# Tuning a minibinder against a SnoaL-like protein

The target is a SnoaL-like domain-containing protein from Pseudomonadota, and the binder is a 90-residue miniprotein.

Target sequence: MEHSEIWEQYVQSWKAETAEEKRALFKQCMTEDTVYTDPLTQTKGWDALIQYMLEFHQQIDGGHFVTTYFLSHHNKSMAKWNMCNRNGDVLGEGVSFGEYDHNGKLKAETGFFELPDQEG

Starting binder: MSFSIFYKREYRLRFKAEDGTEVVARAYVNKKGDILLWVYYDGNVFLFIALIEGKYDSEEEIREAVEEVLKERLGKPFKLIEMKLLKERR

The binder's first helix lies along a target strand, with binder F3, S4 and F6 meeting the target's V90 to V95 stretch. On the binder's sheet, R26, Y28, W38 and Y40 gather around target P116. Binder F46 rests on target L40, while binder I49 and L51 meet target Q59 and I60.

All structures and binding outcomes here are computed predictions, not measurements. Each variant is compared with its parent, the best design so far, and its mutations are carried forward only where noted.

## F to Y at position 46

What does a hydroxyl do on this ring in the binder's fourth strand?

Result: Predicted binding is unchanged. Either ring rests against target L40. Hydrogen bonds appear elsewhere, to target P116, Q118 and E119, but bring no net benefit.

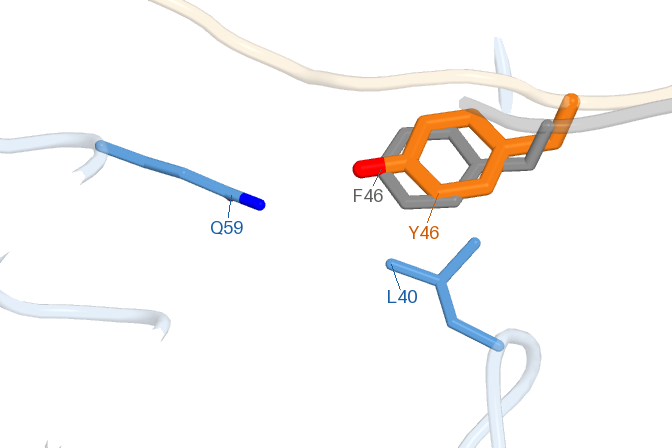
F to Y at position 46 near target L40 and Q59, with the old side chain gray, the new one orange and target residues blue. The close-ups each come from a single predicted structure, whose polar contacts are dashed; only those that persist from model to model count as bonds in the text.

## K to E at position 32 and L to A at position 36

What happens when a loop charge is reversed and a third-strand leucine is shortened?

Result: Predicted binding is far weaker, and the variant cannot be placed reliably. In the parent, K32 forms a salt bridge with target D89, and L36 grazes target I60, M83 and L91. Charge repulsion or lost hydrophobic bulk could be responsible, but the pair does not separate them.

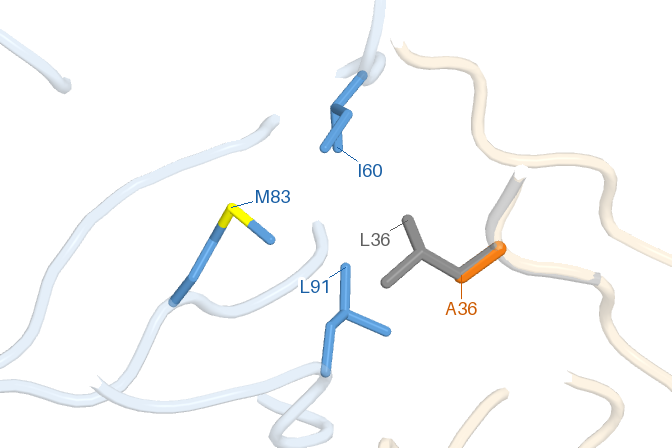
L to A at position 36 near target I60, M83 and L91, with the designs superimposed.

## Y to S at position 28

How does a small polar residue compare with this third-strand ring?

Result: The variant is predicted to bind about as well as the parent. Position 28 loses its contact with target P116, and the first helix rearranges its contacts. The ring appears dispensable, perhaps because its neighbors still cover the proline.

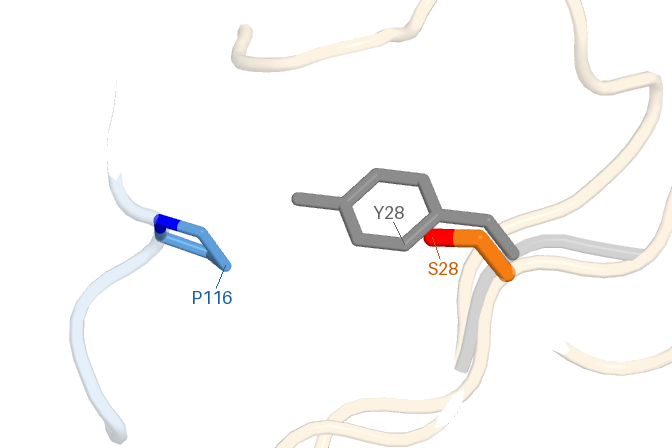
Y to S at position 28, shown with target P116.

## S to D at position 4

What is the effect of an acid here in the first helix?

Result: The mutation is expected to hurt. Binder S4 makes a backbone hydrogen bond with target E93, whereas the variant has no dependable placement. Repulsion between the aspartate and that glutamate is a plausible cause.

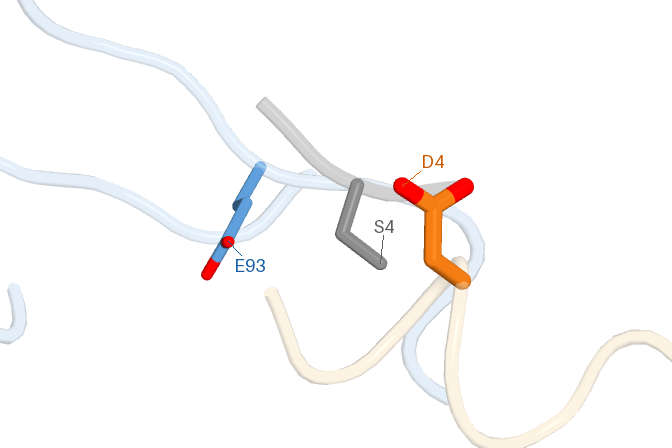
S to D at position 4 beside target E93, with the designs superimposed.

## I to M at position 49

How does flexible methionine compare with branched isoleucine on the fourth strand?

Result: Predicted binding stays level. Methionine keeps the contact with target I60 and reaches F56, but gives up the packing and backbone hydrogen bond with target Q59. The gain and loss may cancel.

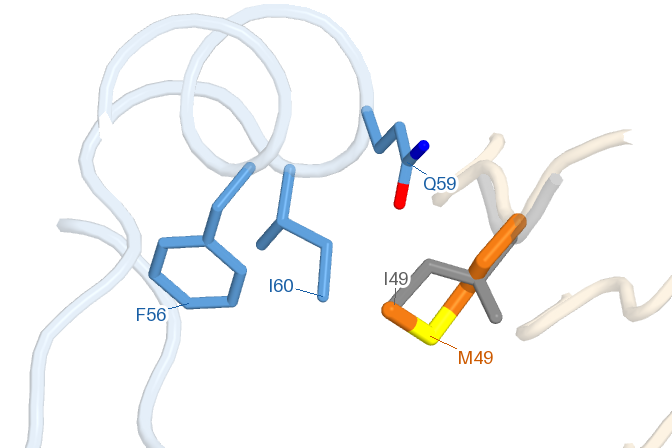
I to M at position 49 among target F56, Q59 and I60.

## I to K at position 5

What is the effect of a positive charge here in the first helix?

Result: Predicted binding is much stronger, and this variant becomes the parent. Isoleucine only brushes target L91 and G92, while lysine forms a salt bridge with target E93. Binder S4 and F6 lose their backbone hydrogen bonds, but binder Y7 now lies against target L91 and bonds to its backbone. Pairing opposite charges probably helps seat the helix.

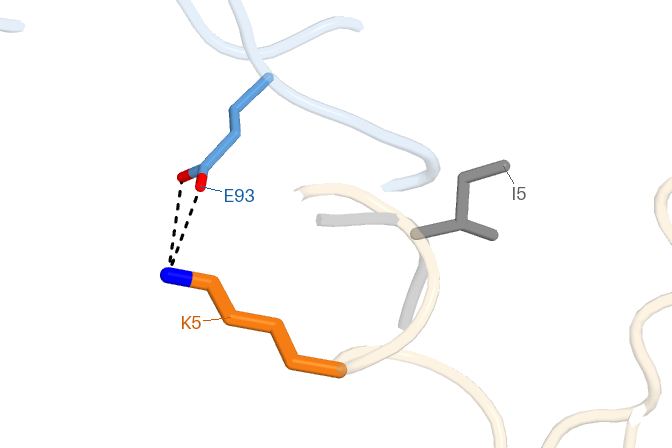
I to K at position 5 beside target E93, with the designs superimposed.

## K to N at position 32

What if this loop lysine becomes a neutral amide?

Result: There is no real change in predicted binding. The salt bridge to target D89 gives way to a glancing contact, suggesting that this charge pair adds little. Salt bridges often pay back only what it costs to pull their charges from water.

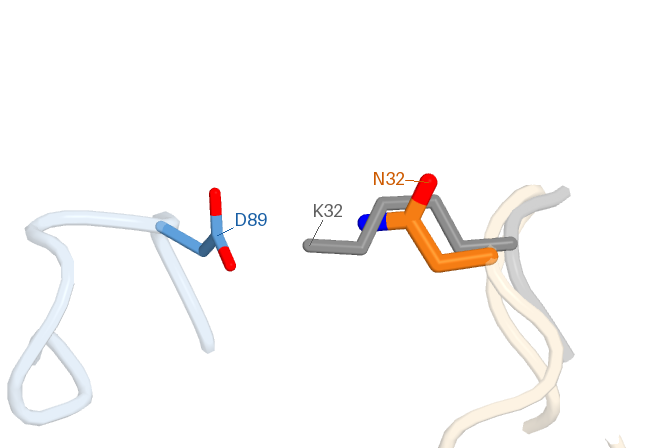
K to N at position 32 beside target D89.

## Y to F at position 40

What does removing the hydroxyl from this third-strand ring do?

Result: The variant is predicted to bind more tightly and becomes the parent. The ring's contact moves from target Q118 to P116, and binder F3 picks up target E114. A fully nonpolar ring may be a better match for proline's hydrocarbon surface.

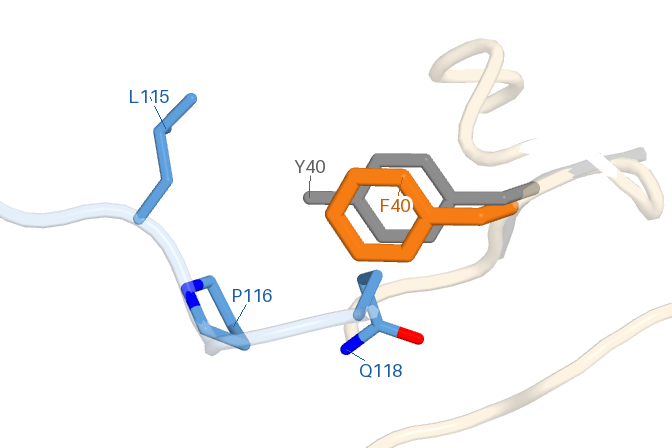
Y to F at position 40 near target L115, P116 and Q118.

## I to F at position 49

How does an aromatic ring fare at this fourth-strand site?

Result: Predicted binding is unchanged. Phenylalanine adds target F56 to the contacts with Q59 and I60, but the backbone hydrogen bond to target Q59 disappears. As with methionine, this looks like an even trade.

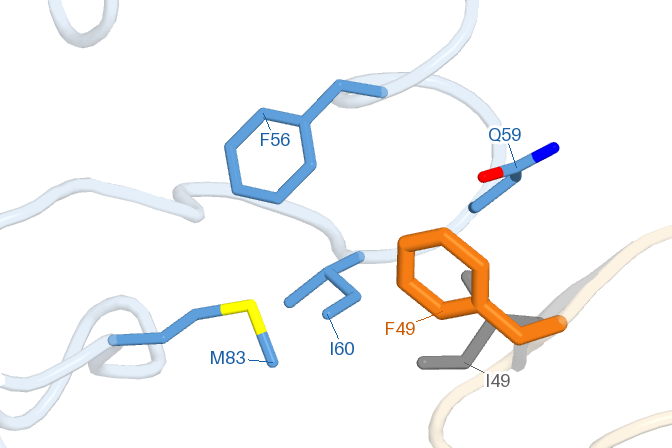
I to F at position 49 among target F56, Q59, I60 and M83.

## F to L at position 3 and F to Q at position 40

What follows from replacing rings in both the first helix and the third strand?

Result: Predicted binding is reduced. Binder F3 lies against target E114, which leucine only skims. At position 40, glutamine exchanges packing against target P116 for a hydrogen bond to Q118. Lost ring contact is a likely cause, though neither mutation can be singled out.

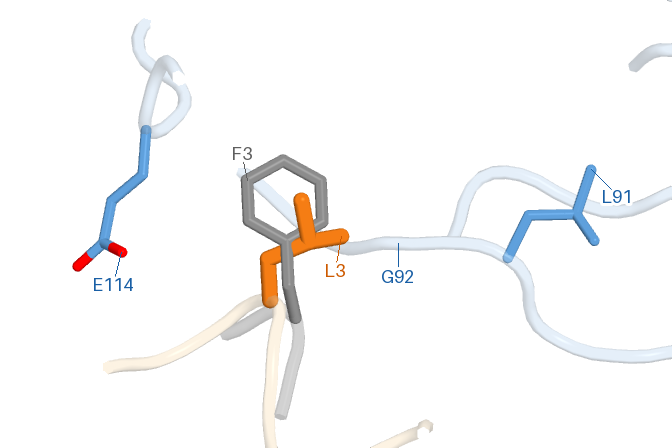
F to L at position 3 near target L91, G92 and E114.

## F to Y at position 46 and L to A at position 51

What if the fourth strand gets a hydroxyl at one site and a shorter side chain at another?

Result: Together they leave predicted binding about the same. Binder Y46 keeps target L40 and hydrogen-bonds to Q59, while alanine retains little of leucine's contact with target I60 and L91. Binder R73 also bonds to the backbone of target Q59, so polar gains may offset the lost packing.

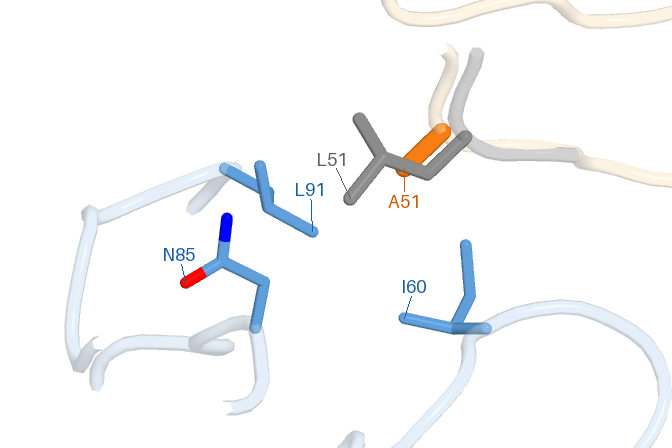
L to A at position 51 near target I60, N85 and L91.

## F to K at position 6

How does a second lysine fare next to binder K5?

Result: This variant is predicted to bind more weakly. Phenylalanine spans target V90, G92 and E93, but lysine keeps only V90, and binder K5 loses its salt bridge. The flat ring may hold the helix where that bridge can form.

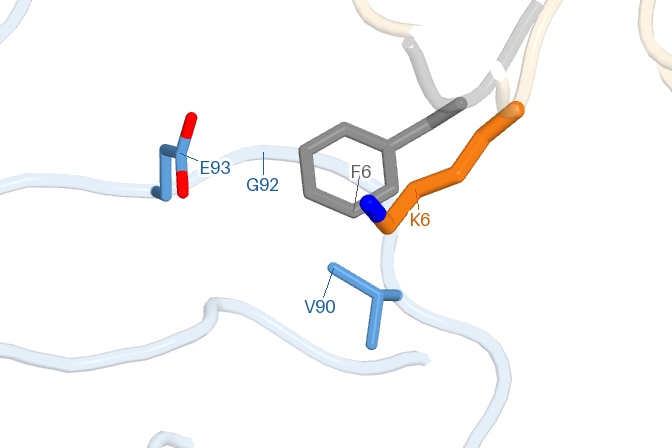
F to K at position 6 alongside target V90, G92 and E93.

## D to E at position 57

What does lengthening an acidic side chain in a binder loop do?

Result: Predicted binding holds steady. Neither residue makes lasting contact with the target, which fits the outcome. New contacts elsewhere, from binder M1 and L86, make no evident difference.

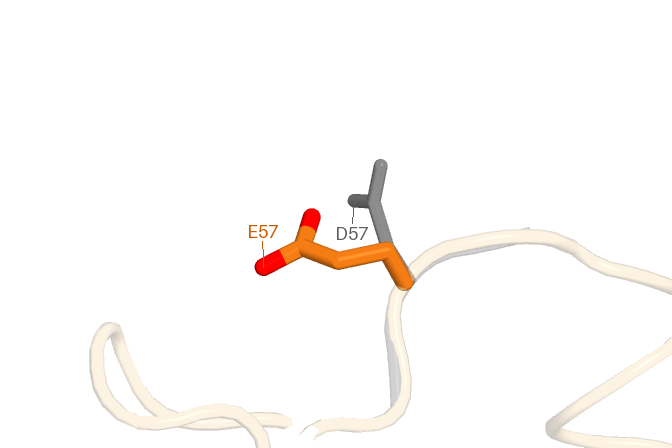
D to E at position 57, with no target residue near enough to draw.

## W to N at position 38

What happens when a small amide replaces the third strand's tryptophan?

Result: Predicted binding is greatly reduced, and no trustworthy bound arrangement emerges. The parent's W38 touches target L40, F113, L115 and P116. Asparagine is probably too small and polar to cover this hydrophobic patch.

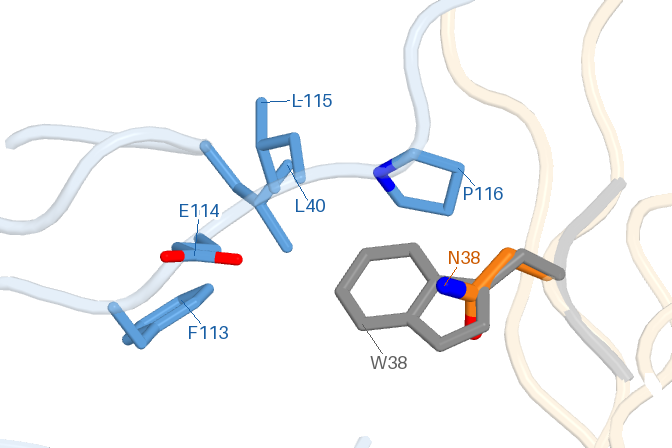
W to N at position 38 near target L40 and F113 to P116, with the designs superimposed.

## A to I at position 50

What does more hydrophobic bulk do at this fourth-strand site?

Result: Predicted binding is improved, making this the new parent. Alanine scarcely reaches target Q59, while isoleucine settles against it. That added surface may explain the gain, even though binder I49 loses its hydrogen bond to target Q59 and its contact with I60.

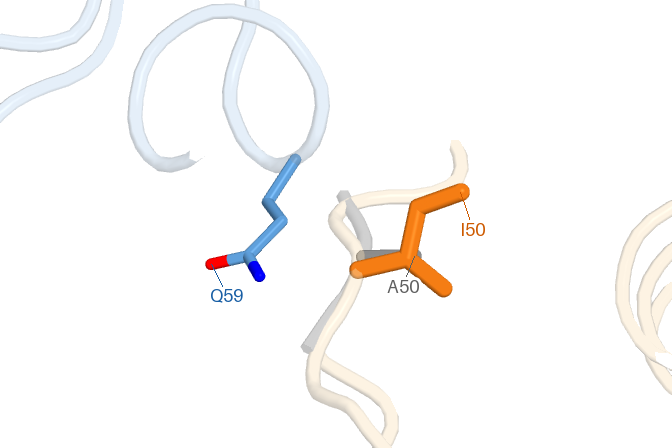
A to I at position 50 beside target Q59.

## F to Y at position 46 and I to F at position 49

How do these previously tried mutations behave together, with binder I50 in place?

Result: The pair is expected to help, and both are carried forward. Binder Y46 stays on target L40. Where binder I49 meets only target Q59, phenylalanine also reaches L40, F56 and I60. Broader packing is a plausible explanation, but each mutation alone is neutral in an earlier parent, so the gain may depend on their pairing, on I50, or on both.

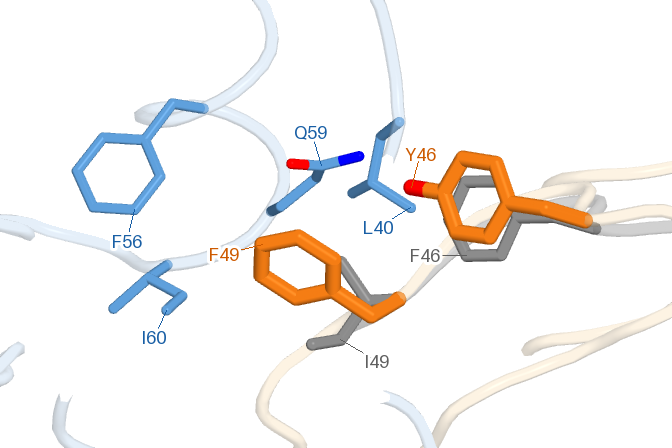
I to F at position 49 and F to Y at position 46, with target L40, F56, Q59 and I60.

## Y to D at position 46

What if this fourth-strand tyrosine becomes a short acid?

Result: Predicted binding is weaker. Aspartate loses the contact with target L40, and binder N44 lets go of target Q118. Both phenylalanine and tyrosine reach that leucine, which suggests the site needs a ring's nonpolar surface.

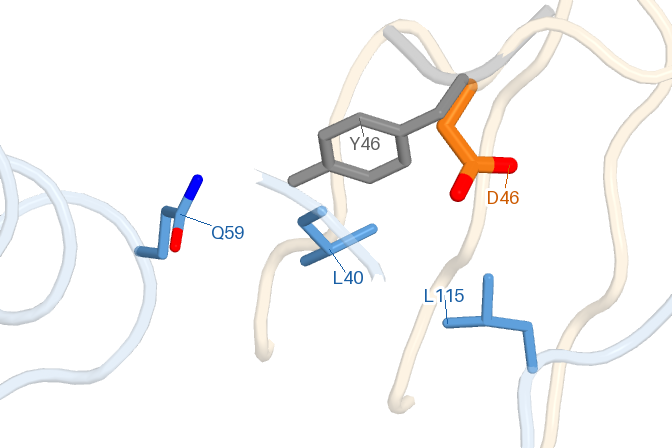
Y to D at position 46 near target L40, Q59 and L115.

## F to G at position 6

What happens with no side chain at this first-helix position?

Result: The mutation is expected to hurt. Its packing against target V90, G92 and E93 vanishes, and binder Y7 loses its hold on target L91. As with lysine, removing the ring seems to unsettle neighboring contacts, and glycine may also loosen the helix.

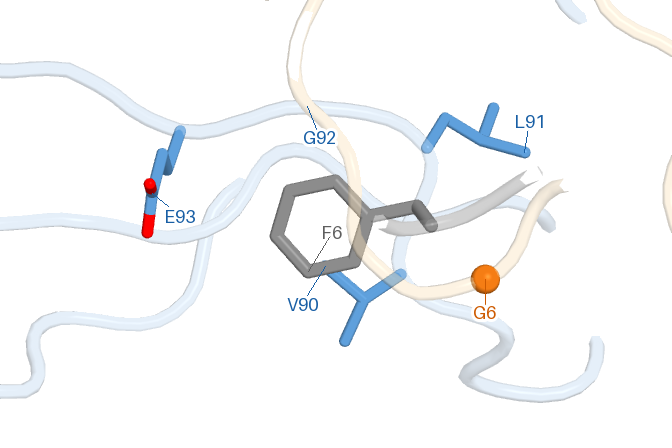
F to G at position 6 alongside target V90, L91, G92 and E93.

## The final design

The best design overall is: MSFSKFYKREYRLRFKAEDGTEVVARAYVNKKGDILLWVFYDGNVYLFFILIEGKYDSEEEIREAVEEVLKERLGKPFKLIEMKLLKERR

It carries I to K at position 5, Y to F at position 40, F to Y at position 46, I to F at position 49 and A to I at position 50. It is predicted to bind far more tightly than the start, with a confidently modelled interface.

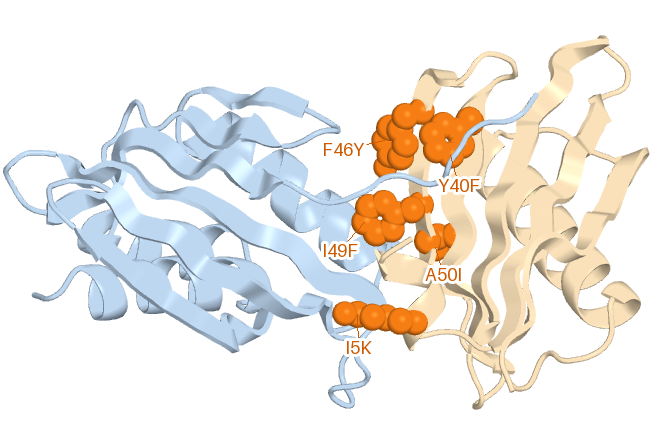
The final complex, with the target pale blue, the binder pale orange and side chains that differ from the start as orange spheres.

## What this target wants from a binder

The predictions favor aromatic side chains over the target's nonpolar surfaces. Binder W38 appears to anchor the sheet on target L40, L115 and P116, with F40 also covering the proline. On the fourth strand, the favored combination is a ring at position 46 against target L40, a ring at position 49 reaching target F56 and I60, and isoleucine at position 50 against target Q59.

Along the target's V90 to E93 stretch, the predictions favor a positive charge at binder position 5, paired with target E93, and a ring at position 6. Placement matters, since lysine at position 6 is expected to hurt, and the salt bridge from binder K32 appears optional.

The predictions argue against small or polar replacements for the rings at binder positions 6, 38 and 46, and against an acid at position 4. They also disfavor replacing the rings at positions 3 and 40 together, or combining an acid at position 32 with alanine at position 36, although the individual contributions within those pairs remain unresolved.